# Tuning an antibody Fv against a cupin protein

The target is a cupin domain-containing protein from Anaerolineae, possibly just one domain of it.

Target sequence: MSETIYVPNWQAQADYRNGAVTSQTIVENGDFKALLAWLDAGARIPVHPEGLGVYYFLEGSGWITVDGERFPVEPGSIVITPAGASRGVEAVTRLAFLATRLAGQ

Starting Fv, numbered sequentially along each chain: VH: EVQLVESGGGLVQPGGSLRLSCAASGFTFSKRVMHWVRQAPGKGLEWVGLIVTKFSYTIYDPKFQDRATISADNSKNTAYLQMNSLRAEDTAVYYCARLYDAYFLYWGQGTLVTVSS VL: DIQMTQSPSSLSASVGDRVTITCRASRDINDYLNWYQQKPGKAPKVLIYYADNLQEGVPSRFSGSGSGTDYTLTISSLQPEDFATYYCLQTFPHLFTFGQGTKVEIK

A model of the two together, with the target as the first chain:
Amino acid sequence: MSETIYVPNWQAQADYRNGAVTSQTIVENGDFKALLAWLDAGARIPVHPEGLGVYYFLEGSGWITVDGERFPVEPGSIVITPAGASRGVEAVTRLAFLATRLAGQ
Amino acid sequence: EVQLVESGGGLVQPGGSLRLSCAASGFTFSKRVMHWVRQAPGKGLEWVGLIVTKFSYTIYDPKFQDRATISADNSKNTAYLQMNSLRAEDTAVYYCARLYDAYFLYWGQGTLVTVSS
Amino acid sequence: DIQMTQSPSSLSASVGDRVTITCRASRDINDYLNWYQQKPGKAPKVLIYYADNLQEGVPSRFSGSGSGTDYTLTISSLQPEDFATYYCLQTFPHLFTFGQGTKVEIK
């Protein structure tokens, strides 16, 4: 019951808003979520618990904090977070990433 | 308990090299970001660089990048700072440190490097 | 590359005085400013993080304020154990920069 979802160019969909975090859900169902996210320079996603996630950084530089450990991120960075980890994202420049998450049990 | 212990300091002549060690315990070393900070006698603190230990990814302050190499041996829970072409201004106490979130919560005791003729 | 200008470089004060130390960043650091205390022969100890959050176990006479490029550490009533050197640190970009330090001495 699933359809192919095709995003030909994530950059054409970019939506950087002043001081803001913006996202576009690509797919969400009971087991899985995938989204694109854009952070204006200086914007942040506060630390909060999440399910198991895979983050692929597309553009810019910043930080991802996972259970207190702060990792530098840049284009090509991959971060895999365990289920239940507290995660936050901080944009130094405009920062974009693809995230996928498994639904929590 | 988190512990960081630096070693390998000492007297070195100008132009020489030295490798400092930071032995770590009380956490899973291979899943961390380790930092080096130095302080010349009577002077301020100066950030040198970091290493993401699992994949040995490093970032340096540009003033050190041509002379310093940060590395890690995950089997020994140890980070290293290799300094080459040492000068008198490299005389300092060298600390390893670890962030909690965006601030340095954990520090070692430091190890003194003296560069003199 | 972000430069941090800390002032004053030193000050003399008496027990009970209000002490103010400032740091100015060359660019907006979005509250990624920490304050450290260092006593002779010891590693630095964090006092304030994210500009104005007091670290656990630090006395409430210490406070931080500011935003953007201008930040301040205040000691409301100086105590004998507060004679030390204080540093700001910015941790916004991947390259960290300390201020030069402020030595607080007994008058």

All structures and binding outcomes here are computed predictions, not measurements.

## 1. VL Y50P and VL F92D

In the starting design, our first reference, VL Y50 grazes target R44, while VL F92 rests against target G42 and V92 and hydrogen-bonds to W63 through its backbone. Do Y50P and F92D leave binding unchanged?

No, predicted binding falls sharply, and the candidate has no reliable docked position. Aspartate puts a charge where a nonpolar ring sat, and proline may distort CDR-L2. Either could be responsible.

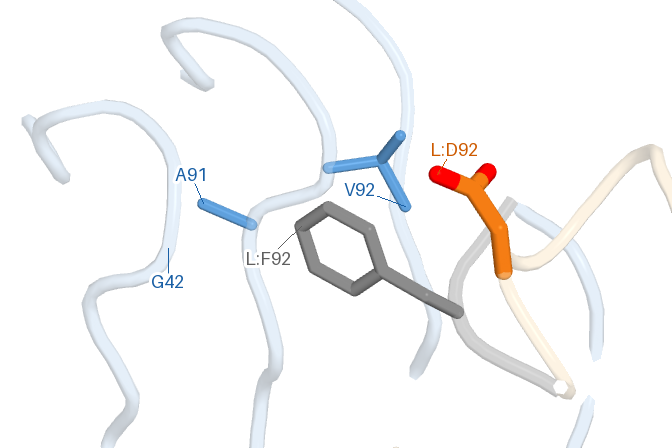
VL F92D, overlaid on the reference pose near target G42, A91 and V92, with the old side chain gray, the new one orange and target residues blue. The close-ups each come from a single predicted structure, whose polar contacts are dashed; some don't hold up in repeat predictions, and the text doesn't count them.

## 2. VH Y57G and VL P93V

VH Y57 hydrogen-bonds to target E74, and VL P93 brushes target W63 and V92. Should Y57G and P93V be avoided?

Not necessarily; the pair is predicted to be neutral, and the reference stays. Glycine makes no lasting contact, but valine settles against target V92. VH L50 also gains contact with target P72, and VL N30 bonds to the backbone of target G42. These gains may offset the lost bond.

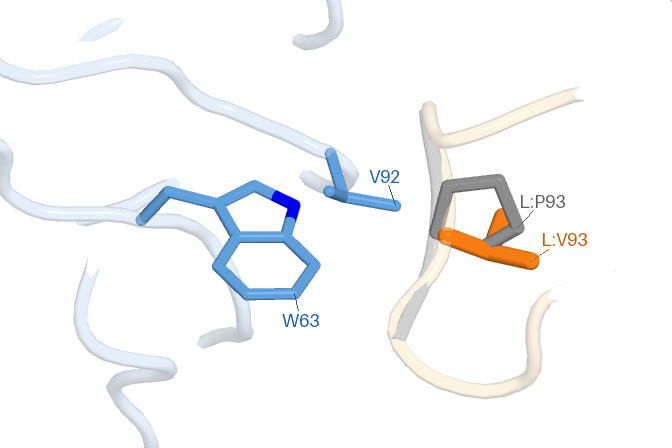
VL P93V beside target W63 and V92.

## 3. VH Y57G and VH Y100S

VH Y100, in CDR-H3, lies against target loop residue G68. Does Y100S, combined with Y57G at the contact with target E74, make this binder stickier?

No, it is predicted to be far less sticky, with no dependable pose. Y57G was tolerated in candidate 2, so suspicion falls on serine, which may be too small to cover G68. However, the earlier help from P93V, if any, is also missing.

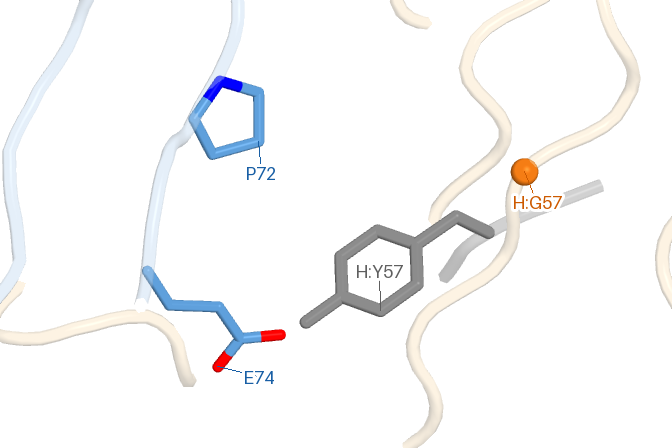
VH Y57G near target P72 and E74.

## 4. VH Y57S and VH Y100I

The same VH tyrosines, touching target E74 and G68, now become serine and isoleucine. Are Y57S and Y100I gain-of-affinity mutations?

No, predicted affinity drops steeply, and the binder's placement is uncertain. Serine may not reach E74, and isoleucine, which branches close to the backbone, may fit CDR-H3 poorly.

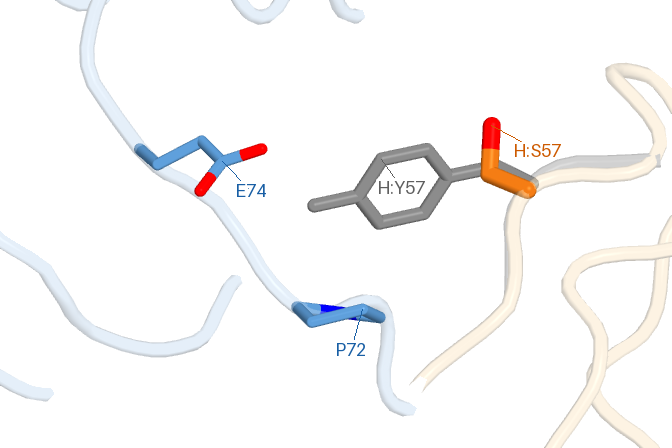
VH Y57S, overlaid on the reference pose near target P72 and E74.

## 5. VH L99F and VH Y100L

VH L99 leans on target R70, next to VH Y100 on target G68. Are L99F and Y100L likely to strengthen binding?

No, the prediction is about neutral, so neither is kept. Phenylalanine maintains the R70 contact, while leucine only skims target G68 and E69. VH A102 loses touch with R70, but VH D101 no longer sits near the like charge of target E90, perhaps a fair trade. Position 100 apparently does not require a ring.

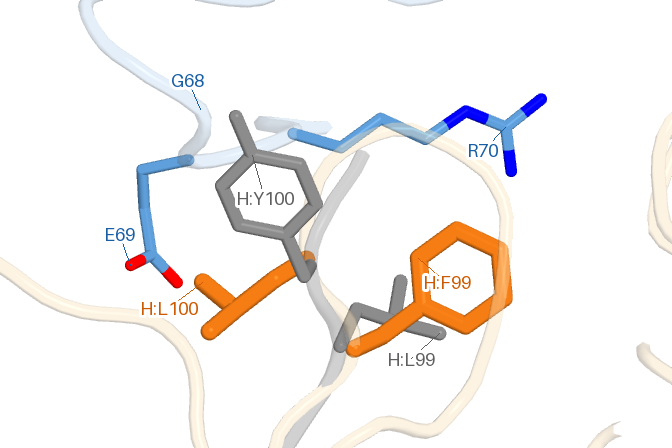
VH L99F and Y100L with target G68, E69 and R70.

## 6. VH A102L and VL Y32K

VH A102 touches target R70, and VL Y32 both lies against target E90 and hydrogen-bonds to it. Do A102L and Y32K leave binding unchanged?

No, computed binding goes down a long way, and no clear pose emerges. Lysine might seem a natural partner for glutamate, but it lacks tyrosine's flat surface and could be repelled by target R44 and R70. The bulkier leucine may contribute too.

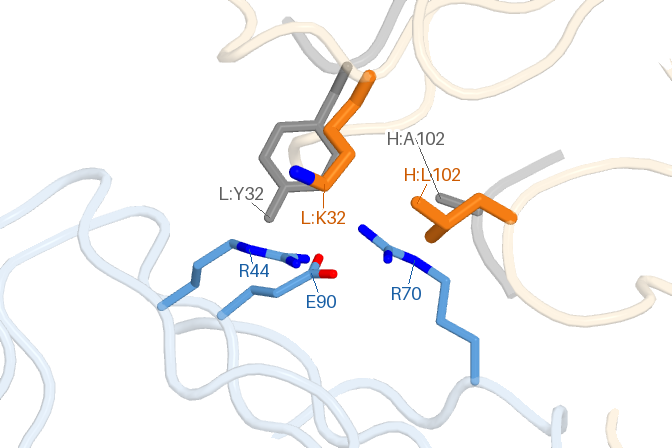
VL Y32K and VH A102L near target R44, R70 and E90.

## 7. VH L99F and VL T91N

VH L99 contacts target R70, and VL T91 hydrogen-bonds to that arginine through its backbone. Should L99F with T91N be avoided?

Yes, predicted binding drops severely, leaving no trustworthy pose. Since candidate 5 tolerated L99F, asparagine is the likelier cause. A backbone bond depends on loop shape, which a new side chain can disturb.

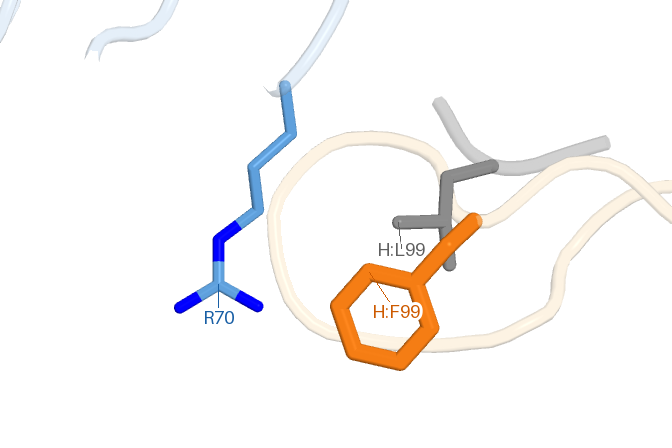
VH L99F beside target R70.

## 8. VH R32W and VL Y32Q

VH R32 lies against target E69 and forms a salt bridge with it, while VL Y32 engages target E90. Do R32W and Y32Q make the binder stickier?

No, it is modelled as much less sticky, without a settled position. Contacts with two glutamates change at once: tryptophan brings bulk without charge, and glutamine can hydrogen-bond but offers no ring. Their effects cannot be separated.

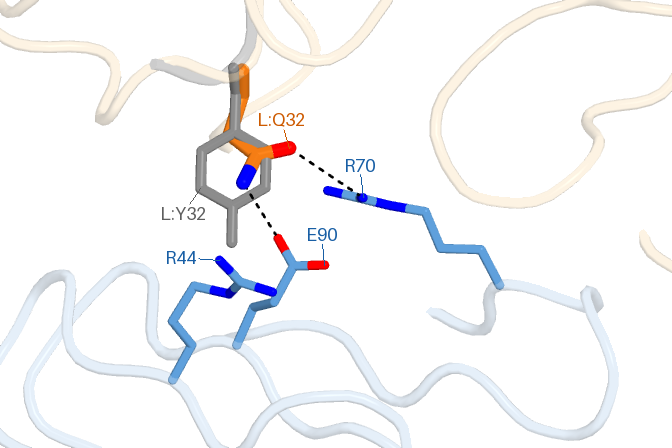
VL Y32Q near target R44, R70 and E90.

## 9. VL T91Q and VL H94R

In CDR-L3, T91 makes its backbone bond to target R70. VL H94 bonds to the backbone of target G62 and nestles against W63 and P72. Do T91Q and H94R bring a gain in affinity?

No, they greatly reduce predicted affinity, and the docking is unreliable. Long, charged arginine may not fit where the compact histidine does, and glutamine may unsettle the same loop.

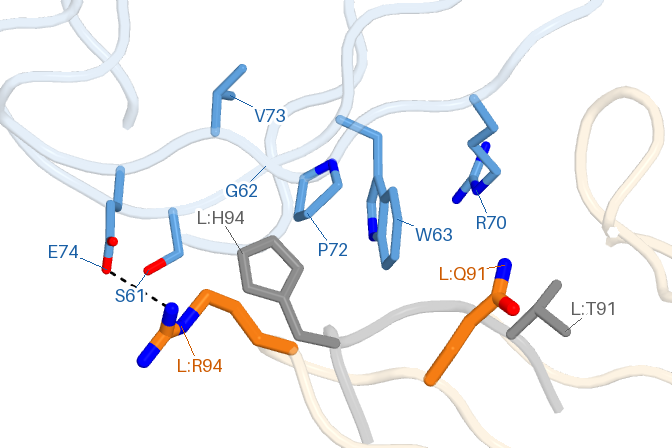
VL H94R and T91Q near target G62, W63, R70 and P72.

## 10. VH K31G and VH R32K

In CDR-H1, K31 lightly touches target E69 and F71, and R32 forms its salt bridge with E69. Are K31G and R32K likely to strengthen binding?

Yes, predicted binding improves, and this candidate becomes the reference. Glycine just brushes F71, and lysine lies against E69 without the salt bridge. VH Y57 also gains closer contact with target E74. The contacts do not readily explain the improvement, though glycine may let the loop relax.

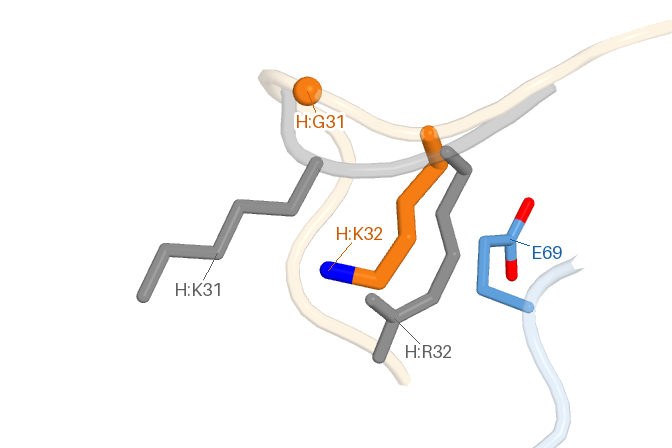
VH R32K and K31G beside target E69.

## 11. VH V33Y and VL Y32H

VH V33 hydrogen-bonds through its backbone to target E69 and sits against F71. VL Y32 contacts target E90. Do V33Y and Y32H leave binding unchanged?

No, predicted binding falls far below the reference, with no credible pose. Tyrosine may be too large for valine's place, and histidine may fall short of E90. Every VL Y32 replacement so far has fared badly, though always alongside another mutation.

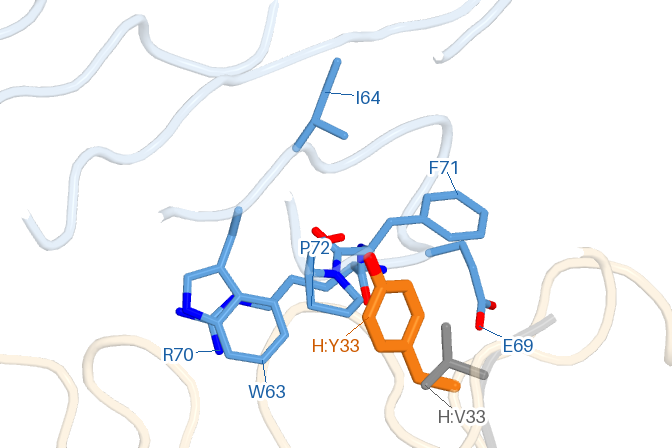
VH V33Y, overlaid on the reference pose near target E69, R70, F71 and P72.

## 12. VH R98N and VH A102L

VH R98 forms a salt bridge with target E69, and VH A102 touches target R70. Should R98N and A102L be avoided?

Yes, predicted binding drops, although the complex still has a defined pose. Leucine keeps the R70 contact, whereas asparagine hardly reaches E69, so the lost salt bridge is the likelier cause. That A102L can dock here also points toward VL Y32K as the main problem in candidate 6.

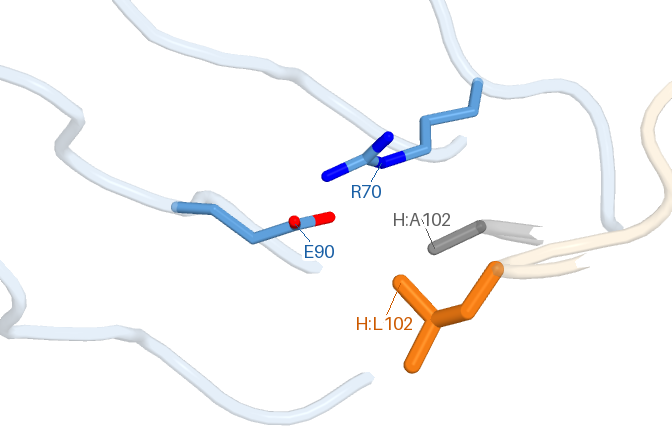
VH A102L near target R70 and E90.

## 13. VH D101I and VL H94N

VH D101 makes a backbone-to-backbone bond with target G68 but sits near the like charge of E90. VL H94 contacts target G62, W63 and P72. Do D101I and H94N make the binder stickier?

No, it is expected to be far less sticky, and its pose is in doubt. Any relief from removing the charge is apparently outweighed. Isoleucine may bend CDR-H3 away from G68, or asparagine may poorly replace histidine's ring.

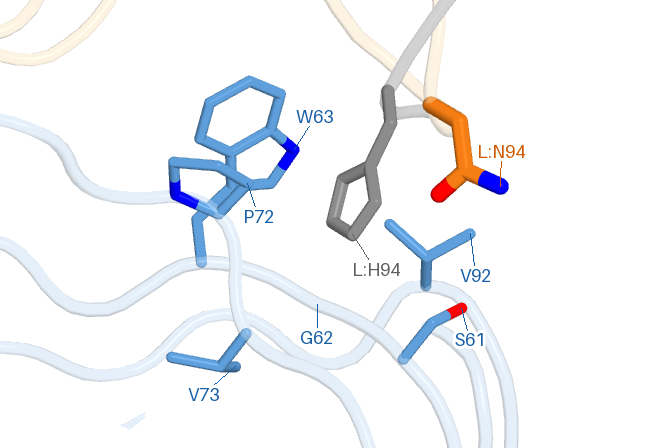
VL H94N near target G62, W63 and P72.

## 14. VH G31K and VL F92H

VH G31 grazes target F71, and VL F92 covers target G42 and V92 while bonding to W63. Are G31K and F92H gain-of-affinity mutations?

No, computed affinity is much lower, with no convincing pose. The starting design docked with lysine at VH 31, so histidine is the stronger suspect. As with F92D, a more polar residue may suit this nonpolar patch poorly.

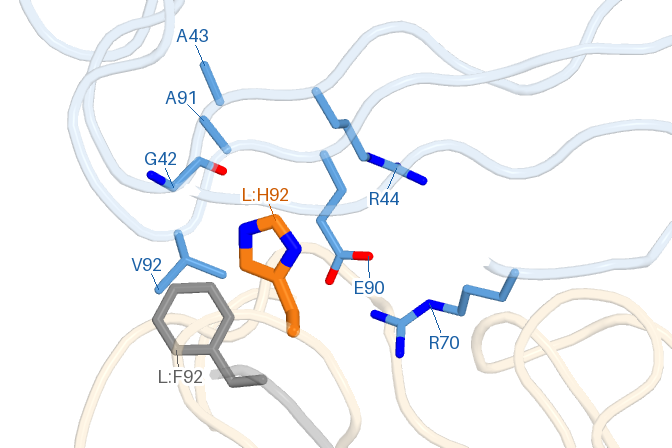
VL F92H near target G42, A91 and V92.

## 15. VH Y57H and VL P93S

VH Y57 rests against target E74 and hydrogen-bonds to it, while VL P93 has only glancing contact with target W63 and V92. Are Y57H and P93S likely to strengthen binding?

Yes, the prediction improves, and both mutations enter the reference. Histidine keeps the E74 bond, and serine's contacts remain light. Next door, VL H94 now presses against target S61 and G62. Replacing the rigid proline may let CDR-L3 settle closer, but neither mutation is tested alone.

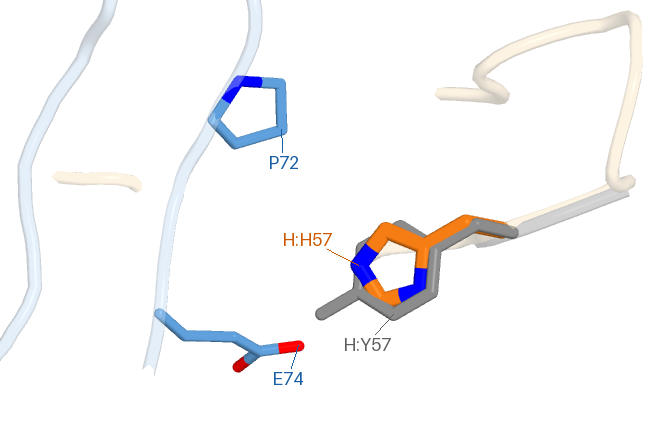
VH Y57H beside target P72 and E74.

## 16. VH R98K and VL T91L

VH R98 pairs with target E69, and the backbone of VL T91 bonds to target R70. Do R98K and T91L leave binding unchanged?

Yes, predicted binding is about the same, and the reference stands. Both interactions survive, although VH H57 loses its bond to target E74. Positive charge seems to be what matters at VH 98. VL 91 accepts leucine, so the trouble with asparagine and glutamine may reflect their polar amides rather than size.

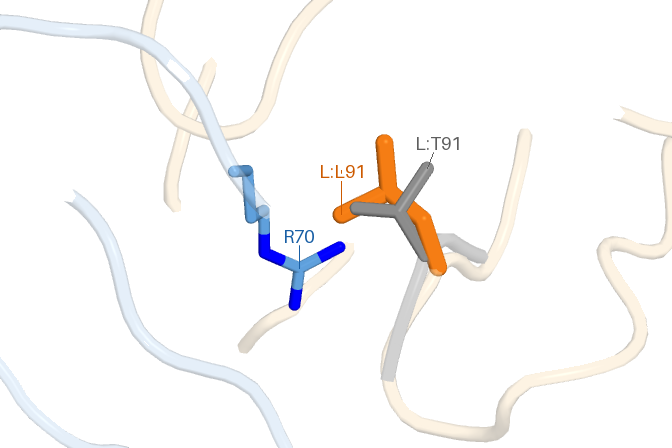
VL T91L beside target R70.

## 17. VH L99T and VL Y50L

VH L99 lies against target R70, and VL Y50 just reaches target R44. Should L99T and Y50L be avoided?

Not necessarily; they are predicted to be neutral and are not adopted. Threonine only brushes target G68, and leucine makes no persistent contact. Both positions seem fairly forgiving, which makes F92D, or proline's rigidity, a better explanation for candidate 1 than the loss of VL Y50.

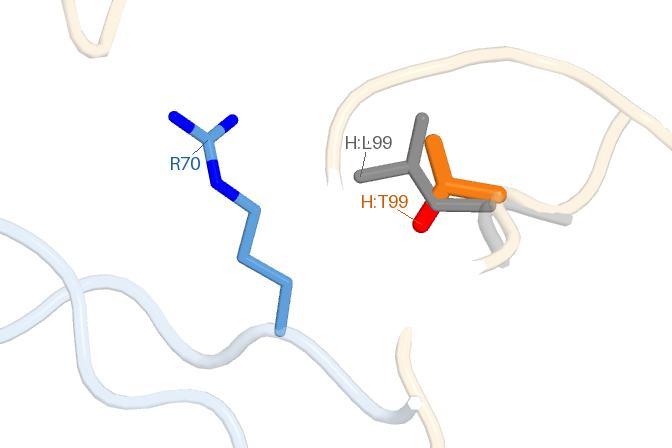
VH L99T near target R70.

## What this target wants

The best design is candidate 15, which carries VH K31G, R32K and Y57H with VL P93S. It has a confidently modelled interface and is predicted to bind far better than the start.

Final sequence: VH: EVQLVESGGGLVQPGGSLRLSCAASGFTFSGKVMHWVRQAPGKGLEWVGLIVTKFSHTIYDPKFQDRATISADNSKNTAYLQMNSLRAEDTAVYYCARLYDAYFLYWGQGTLVTVSS VL: DIQMTQSPSSLSASVGDRVTITCRASRDINDYLNWYQQKPGKAPKVLIYYADNLQEGVPSRFSGSGSGTDYTLTISSLQPEDFATYYCLQTFSHLFTFGQGTKVEIK

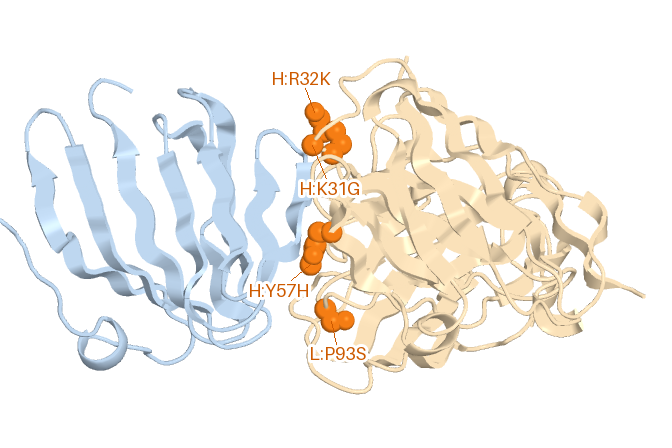
The final complex, with the target pale blue, the binder pale orange and side chains that differ from the start as orange spheres.

Because mutations came in pairs, single-position preferences are inferences. Along target G68 to P72, the predictions favor a positive residue at VH 98 for E69, a compact valine at VH 33 against F71, and tyrosine or leucine at VH 100. They also favor preserving the backbone bonds from VH 33, VH 101 and VL 91, the last with threonine or leucine. The unmutated VH V52 and I59 and VL F96 supply nonpolar contact with target F71, P72 and W63.

In VL, the predictions favor keeping three rings: Y32 at target E90, F92 over G42 and V92, and H94 against S61 to W63. Gains come from the edges, with glycine and lysine at VH 31 and 32, and histidine at VH 57 paired with serine at VL 93. VH 99 and VL 50 allow some variety.

The predictions argue against replacing those three rings, putting amides at VL 91, adding bulk at VH 33, or removing the charge at VH 98.